An antibody Fv against a bacterial antitoxin domain

The target was a bacterial antitoxin Xre/MbcA/ParS-like toxin-binding domain-containing protein: MSIALKPNPLSDRSRVLSTAVVEAARRLGLGSTDLNAIIGTSQPSASRLLNGKYFIPEGSKTWELSAHFIRLYRSVSSLVGGNDELARSWLKSGNQAFDNRHPLEVVKRVDGLLHVCEYLDAHRARV

The starting binder was an antibody Fv, numbered sequentially along each chain: VH: QVQLQQSGPRLVRPSQTLSLTCAISGDSISKRYVAYSWIRQSPSRGLEWLGRTYPLMSGSNEYAVSVKSRITVNPDTSRNQFTLQLNSVTPEDTALYYCAREYEDGLFLYIDYWGQGTLVTVSS VL: QSALTQPASVSGSPGQSITISCTGTSSDVGNIAALTWYQQHPDKAPKVLLYYVTNRQSGVSSRFSGSKSGNTASLTISGLQAEDQADYHCSSGFFGSELVFGGGTKLTVL

Predicted structure:
Amino acid sequence: MSIALKPNPLSDRSRVLSTAVVEAARRLGLGSTDLNAIIGTSQPSASRLLNGKYFIPEGSKTWELSAHFIRLYRSVSSLVGGNDELARSWLKSGNQAFDNRHPLEVVKRVDGLLHVCEYLDAHRARV
Amino acid sequence: QVQLQQSGPRLVRPSQTLSLTCAISGDSISKRYVAYSWIRQSPSRGLEWLGRTYPLMSGSNEYAVSVKSRITVNPDTSRNQFTLQLNSVTPEDTALYYCAREYEDGLFLYIDYWGQGTLVTVSS
Amino acid sequence: QSALTQPASVSGSPGQSITISCTGTSSDVGNIAALTWYQQHPDKAPKVLLYYVTNRQSGVSSRFSGSKSGNTASLTISGLQAEDQADYHCSSGFFGSELVFGGGTKLTVL
């Protein structure tokens, strides 16, 4: 009885998405406490993700939330011309569209994450 | 050259509504990436931002928490103007009132033009 | 109790350099990442000097410069002149947020 199984590698998409999440989190100055709440994982898993010791499984709910988190980062970064300090500051400023809550706190719920993304899209679309 | 010209009464009695108008010349109020705001200045509170309107984003007005129950800022795009209404004034609302244009670059706003100021006194 | 803190007054002699500070918070509306400086002469409306901490508005003398370190922004006026005697206000604001002002600093030219 011997089965010589090679460990299944993580998918390339899992590694690409996880790398993008880590980069966005780093640029926004997010630690595991904030990140786990946004992408729907545990704080230990978010810590391992930030340290390159965990990869988000393709097709998971964490994957779906992570795709929206990357969308959020790209929206904010585009509006501030790639200035990470300004992106961080906006996320931590009370915003009246969210009852003076910080966008960073709003995005820790799924409906809030989508709402902030839509809010930023509306800002970009105004004429 | 953009200019903001204020008008309105300088004396208002307590419990009445303070109403001021700001006329913009040299540019359209319906310009992208600008908002229009009111600021007041008093010895006890210094400069105090009151609220803003985004003429191209209807329904997106923003107001300082301290006055939001009493304030309205309205654009009048046909007259190239915007207004302040501050309800139920008290002597604490006595201040020098400025209208202003806020320029927005991405997500940031700063005032690039100020009106001349209107000293409004609230007293019997 | 402003989220942006400035000294009430500073003074300097003609020809000197002086610095006016504005200290905010790292997690609140007093964040200095997009700090703006206004100059206000007596009986006049303020005018913008610097925006985004370091960018001079068109027509502002290069004697005015800005910097930041941590949660403190600084306005530096080199080669101090009598006409620099004014009030100086720092301010920060974002789309969706109220505009916040410091308490103001009175600069006296001795």
């Amino acid at each position: 009885m011997s089965i010589a199984l090679k460990p299944n590698p993580l998918s390339d998409r899992s590694r690409v998405l996880s790398t993008a999440v880590v980069e966005a989190a780093r640029r926004l100055g997010l630690g595991s406490t904030d990140l786990n709440a946004i992408i729907g994982t545990s704080q230990p898993s978010a810590s391992r993700l930030l340290n390159g010791k965990y990869f988000i499984p393709e097709g998971s709910k964490t994957w779906e939330l992570s795709a929206h988190f990357i969308r959020l980062y790209r929206s904010v970064s585009s509006l501030v011309g790639g200035n990470d300090e300004l992106a961080r500051s906006w996320l931590k400023s009370g915003n009246q569209a969210f009852d003076n809550r910080h966008p960073l706190e709003v995005v820790k719920r799924v409906d809030g994450l989508l709402h902030v993304c839509e809010y930023l899209d509306a800002h970009r679309a105004r004429v | 050259q953009v200019q903001l010209q204020q008008s309105g009464p300088r004396l208002v009695r307590p419990s009445q509504t303070l109403s001021l108008t700001c006329a913009i010349s040299g540019d359209s109020i319906s310009k992208r990436y600008v908002a229009y705001s009111w600021i007041r200045q008093s010895p006890s509170r210094g400069l105090e931002w009151l609220g803003r309107t985004y003429p191209l984003m209807s329904g997106s007005n923003e107001y300082a928490v301290s006055v939001k129950s009493r304030i309205t800022v309205n654009p009048d795009t046909s007259r190239n103007q915007f207004t302040l209404q501050l309800n139920s004034v008290t002597p604490e609302d006595t201040a020098l009132y400025y209208c202003a244009r806020e320029y927005e670059d991405g997500l940031f706003l700063y005032i690039d033009y100020w009106g001349q100021g209107t000293l409004v006194t609230v007293s019997s | 109790q402003s989220a942006l803190t400035q000294p009430a007054s500073v003074s300097g002699s003609p020809g000197q350099s002086i610095t006016i500070s504005c200290t905010g918070t790292s997690s609140d509306v007093g964040n200095i990442a997009a700090l703006t400086w206004y100059q206000q002469h007596p009986d006049k409306a303020p005018k913008v000097l610097l925006y985004y901490v370091t960018n001079r508005q068109s027509g502002v003398s290069s004697r005015f410069s800005g910097s930041k370190s941590g949660n403190t922004a600084s306005l530096t006026i080199s080669g101090l002149q009598a006409e620099d005697q004014a009030d100086y206000h720092c301010s920060s604001g974002f789309f969706g947020s109220e505009l916040v002002f410091g308490g103001g600093t009175k600069l006296t030219v001795l």

The site comprised a helical, largely hydrophobic patch around target Leu79, Val80, Leu86 and Trp90, a loop carrying Gly94 to Gln96, and the final stretch from Tyr119 to Val127. All structures and outcomes were computed, and none was confirmed by experiment. Each round was compared with the parent, the best design up to that point.

1. Light-chain Ala34, in CDR-L1, grazed target Leu86 and was changed to Ser. The change presumably made the binder inferior to the parent in predicted binding. No reliable pose emerged, but a hydroxyl may have been unwelcome beside the hydrophobic patch.

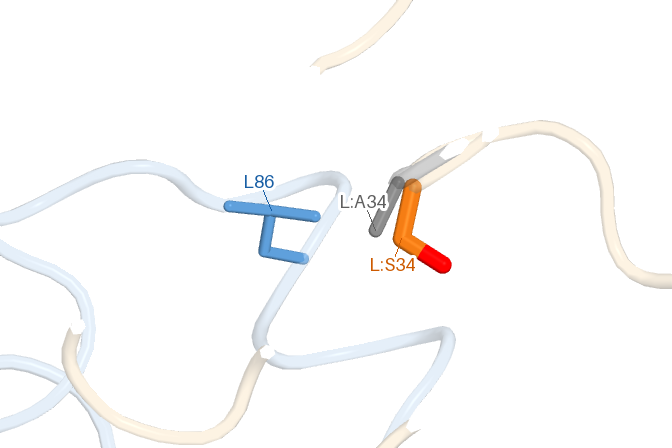
Light-chain Ala34 to Ser beside target Leu86, with the old side chain gray, the new one orange and target residues blue. Here and below, any dashes link polar atoms that lie close in one sampled model; the discussion ignores those that don't recur across predictions.

2. Heavy-chain Gly106, in CDR-H3, lay just within reach of target Leu79 and His123 and was changed to Thr. With this change, affinity was predicted to hold about steady, and the parent was kept. Threonine rested against target Val80, an added contact that apparently brought no net benefit.

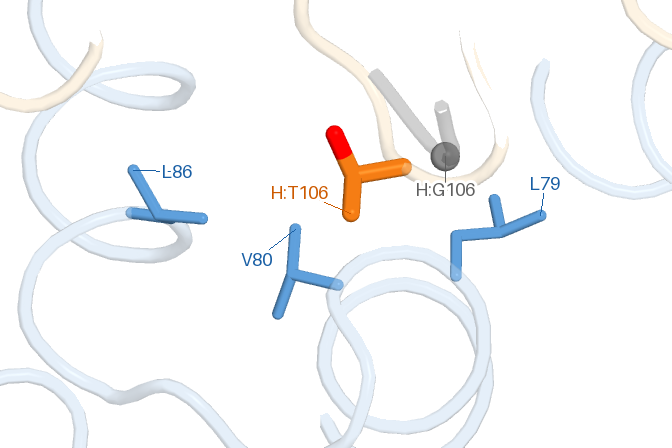
Heavy-chain Gly106 to Thr, with target Leu79, Val80 and Leu86.

3. Light-chain Phe95, in CDR-L3, was changed to Asn. It had lain against target Tyr119 and His123 and made a backbone hydrogen bond to Trp90. After the change, the modelled binder likely bound more loosely. Its placement was uncertain, although a small polar amide would plausibly cover those target rings poorly.

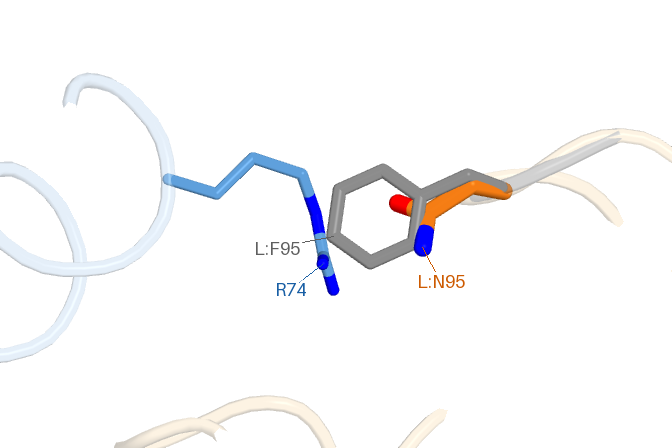
Light-chain Phe95 to Asn, with the old binder laid onto the new pose and target Arg74 drawn.

4. Light-chain Phe95 to Thr replaced the same ring with a short, branched side chain. On assessment, the variant underperformed the parent in predicted binding. It yielded no dependable pose, and threonine, like asparagine, may have offered too little nonpolar surface.

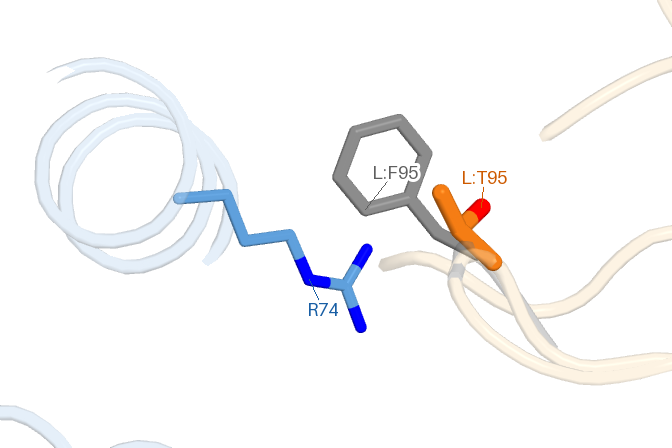
Light-chain Phe95 to Thr, with the old binder superposed on the new pose and target Arg74 drawn.

5. Light-chain Phe94 to Tyr and Gly96 to Leu were made together in CDR-L3. Phe94 had contacted target Ser89, Trp90 and Ser93, while Gly96 shared a backbone-to-backbone hydrogen bond with target Gln96. Predicted binding went down sharply. The complex could not be modelled with confidence, and the effects of the added hydroxyl and the added bulk could not be separated.

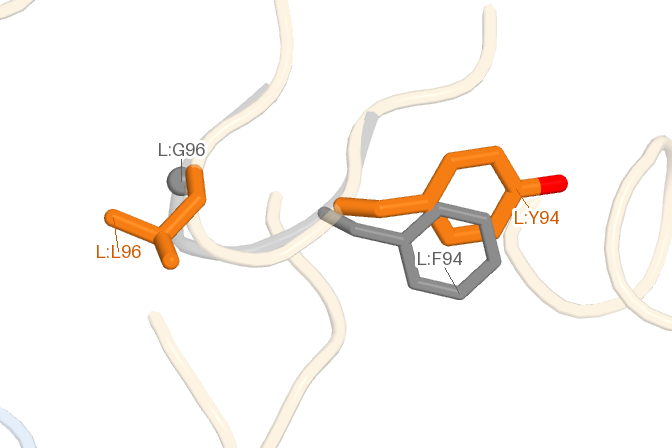
Light-chain Phe94 to Tyr and Gly96 to Leu, with the old binder laid onto the new pose.

6. Heavy-chain Met57, in CDR-H2, lay against target Arg126 and was changed to Gln. With glutamine in place, computed binding stayed roughly level, and methionine was retained. Glutamine kept the contact, and heavy-chain Tyr54 and light-chain Phe95 also reached the arginine. A flexible side chain of similar length seemed sufficient here.

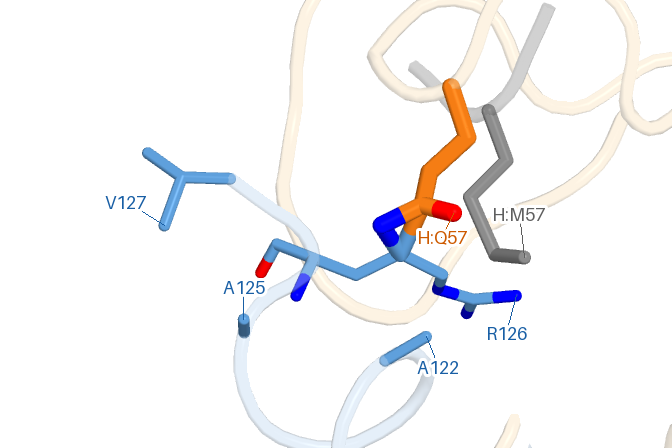
Heavy-chain Met57 to Gln, with target Ala122, Ala125, Arg126 and Val127.

7. Light-chain Phe95, the ring against target Tyr119 and His123, was changed to Ile. In predicted binding, this presumably made the binder superior to the parent, and it was carried forward. Isoleucine preserved the old contacts, packed against target Trp90 and added a backbone hydrogen bond to target Asn95. Elsewhere, heavy-chain Arg32 and Tyr54 met target Arg126 and His123, respectively, and light-chain Asp28 hydrogen-bonded to target His102. A compact hydrocarbon probably fitted among the target's rings better than either another ring or a small polar group.

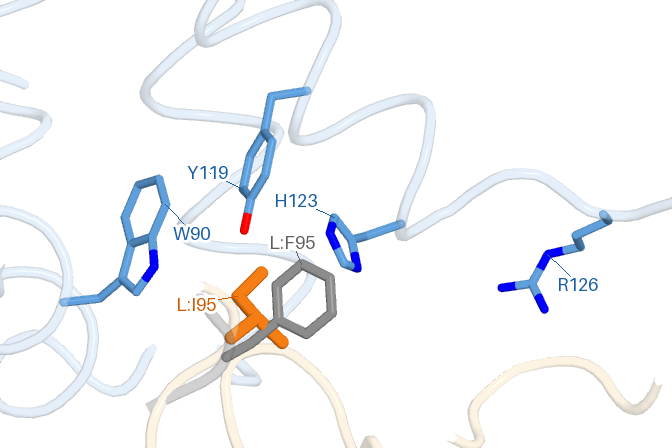
Light-chain Phe95 to Ile, with target Trp90, Tyr119, His123 and Arg126.

8. Light-chain Ile95 to Phe was combined with Gly96 to His. Ile95 had sat among target Trp90, Tyr119 and His123, and the Gly96 backbone had bonded to target Gln96 and Tyr119. For a binder carrying both, affinity was predicted to fall steeply. Histidine still bonded to both partners and touched target Ala97, but phenylalanine contacted only target His123 and Arg126, and the heavy-chain contacts gained in round 7 disappeared. Undoing the isoleucine probably explained part of the loss, though the histidine's share was not isolated.

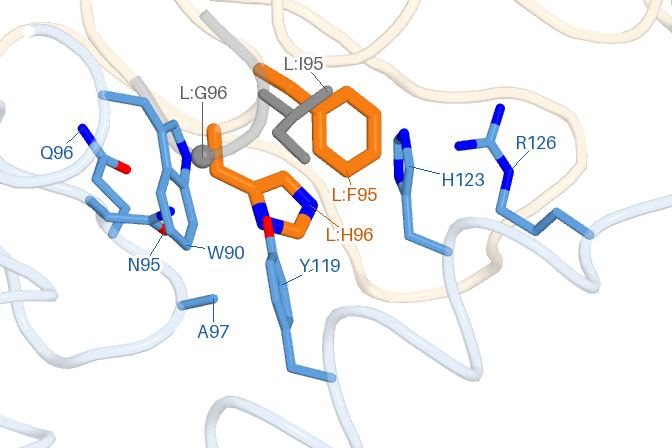
Light-chain Ile95 to Phe and Gly96 to His, with target Trp90, Gln96, Ala97, Tyr119 and His123.

9. Heavy-chain Leu107, in CDR-H3, nestled against target Leu79, Val80 and Trp90 and was changed to Val. Afterward, the modelled binder likely held the target less tightly. Valine touched the same three residues, so the contacts alone did not explain the loss. Its shorter side chain may have filled the space less completely.

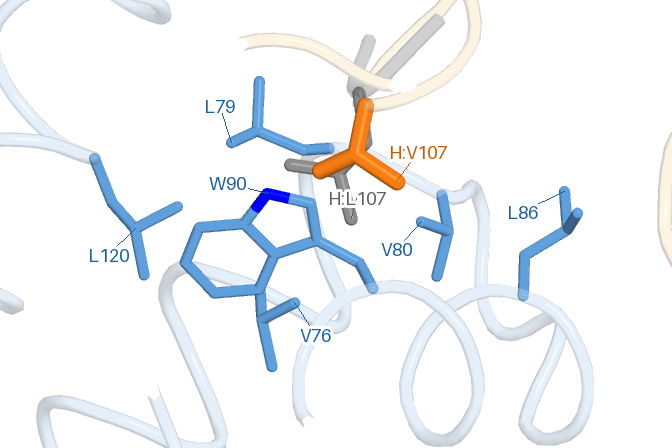
Heavy-chain Leu107 to Val, with target Val76, Leu79, Val80, Leu86, Trp90 and Leu120.

10. Light-chain Gly96, whose backbone bonded to target Gln96 and Tyr119, was changed to Gln. The variant underperformed the parent by a wide margin in predicted binding. No trustworthy pose was obtained, but the close approach of the two backbones may have depended on glycine's small size or conformational freedom.

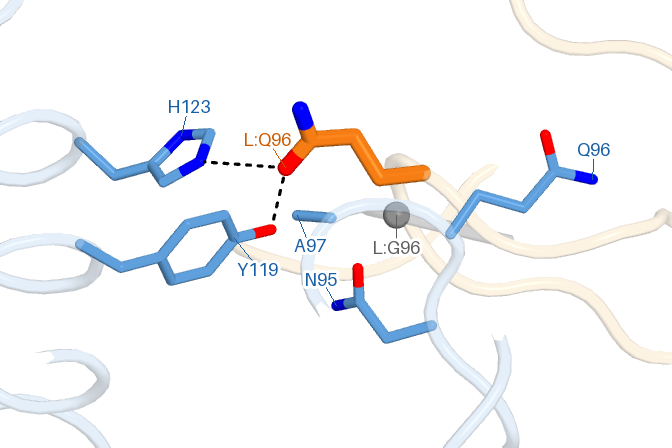
Light-chain Gly96 to Gln, with target Asn95, Gln96, Ala97, Tyr119 and His123.

11. Heavy-chain Glu104, in CDR-H3, leaned on and hydrogen-bonded to target His123 and was changed to Thr. Computed binding went down. Threonine only brushed target Arg126, and a new hydrogen bond from heavy-chain Arg32 to that residue's backbone apparently did not make up for the lost histidine contact.

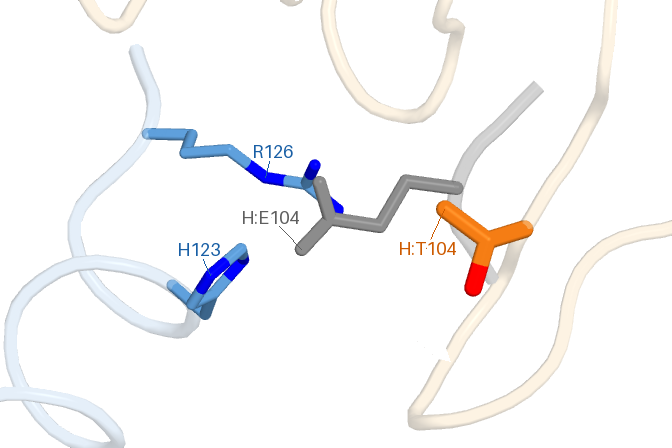
Heavy-chain Glu104 to Thr, with target His123 and Arg126.

12. Heavy-chain Leu107, seated on target Leu79, Val80 and Trp90, was changed to Tyr. With tyrosine in place, predicted binding fell markedly. The pose was unreliable, but together with the valine result this suggested a space suited to leucine and unable to take a large, polar-tipped ring.

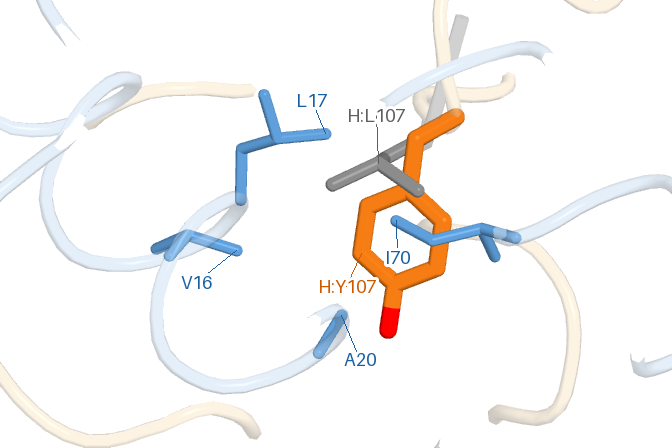
Heavy-chain Leu107 to Tyr, with the old binder laid onto the new pose and target Val16, Leu17, Ala20 and Ile70 drawn.

13. Heavy-chain Tyr33 to Gly, in CDR-H1, accompanied heavy-chain Glu104 to Ile. The old residues had hydrogen-bonded to target Arg126 and His123, respectively. The pair presumably made the binder far superior to the parent in predicted binding, and both were carried forward. Gly33 bonded backbone to backbone with target Arg126, and Ile104 packed against target Val127. Target His123 gained a hydrogen bond from the heavy-chain Gly106 backbone and lost contact with heavy-chain Tyr54. Removing the ring may have let the target's tail settle closer, beside a new nonpolar surface, but neither change was tested alone.

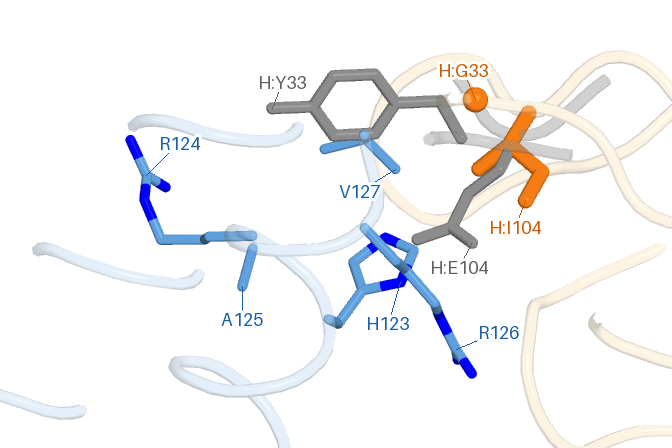
Heavy-chain Tyr33 to Gly and Glu104 to Ile, with target His123 through Val127.

14. Heavy-chain Phe108, in CDR-H3, only skimmed target Leu86 and was changed to Pro. With this change, affinity was predicted to rise, and the variant became the parent. Proline packed against Leu86, heavy-chain Leu107 reached target Val76, and heavy-chain Leu56 met target Arg126. Heavy-chain Ile104 shifted from target Val127 to His123. The small, rigid ring perhaps shaped the loop for a closer fit.

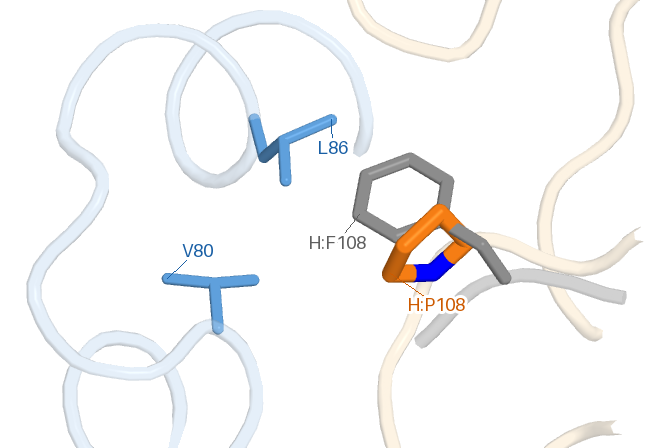
Heavy-chain Phe108 to Pro, with target Val80 and Leu86.

15. Light-chain Gly96, still paired with the backbone of target Gln96, was changed to Ser. After the change, the modelled binder likely bound far more loosely. It could not be placed with confidence, and even a small side chain seemed to be poorly tolerated here.

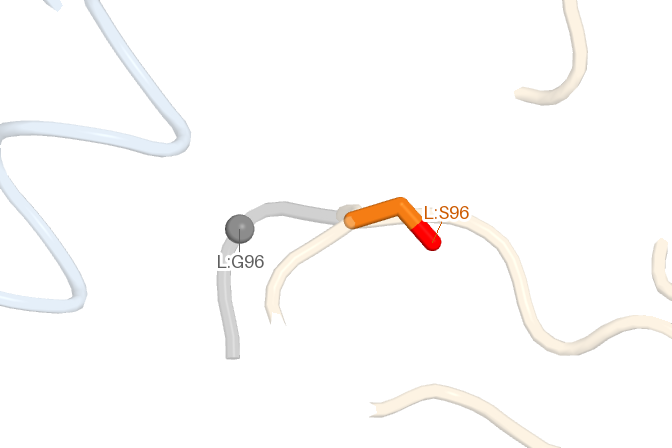
Light-chain Gly96 to Ser, with the old binder superposed on the new pose.

The best design came from round 14 and combined light-chain Phe95 to Ile with heavy-chain Tyr33 to Gly, Glu104 to Ile and Phe108 to Pro. It had a confidently modelled interface and far better predicted binding than the start: VH: QVQLQQSGPRLVRPSQTLSLTCAISGDSISKRGVAYSWIRQSPSRGLEWLGRTYPLMSGSNEYAVSVKSRITVNPDTSRNQFTLQLNSVTPEDTALYYCAREYIDGLPLYIDYWGQGTLVTVSS VL: QSALTQPASVSGSPGQSITISCTGTSSDVGNIAALTWYQQHPDKAPKVLLYYVTNRQSGVSSRFSGSKSGNTASLTISGLQAEDQADYHCSSGFIGSELVFGGGTKLTVL

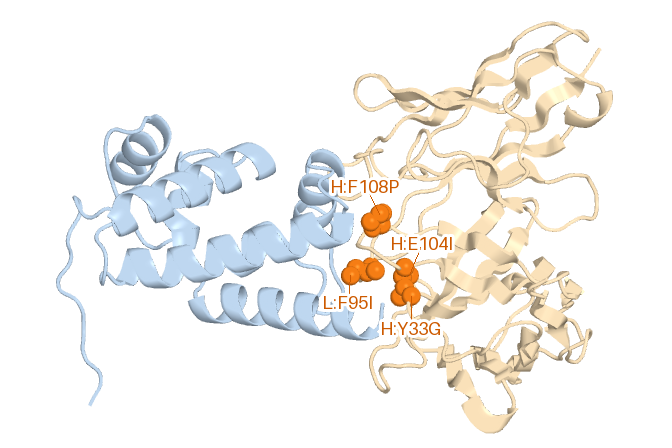
The final complex, with the target pale blue, the binder pale orange and the side chains that differ from the start as orange spheres.

The predictions favored compact nonpolar side chains against the target's helices: heavy-chain Leu107 on target Val76, Leu79, Val80 and Trp90, heavy-chain Pro108 on target Leu86, and light-chain Ile95 on target Tyr119 and His123. They also favored glycine where backbones paired, with light-chain Gly96 opposite target Gln96 and heavy-chain Gly33 opposite target Arg126, the latter supported only in combination with heavy-chain Ile104. Heavy-chain positions 57 and 106 each tolerated the one alternative tried. The predictions argued against small polar residues at light-chain 34 and 95 or heavy-chain 104, against valine or tyrosine at heavy-chain 107, and most consistently against replacing light-chain Gly96.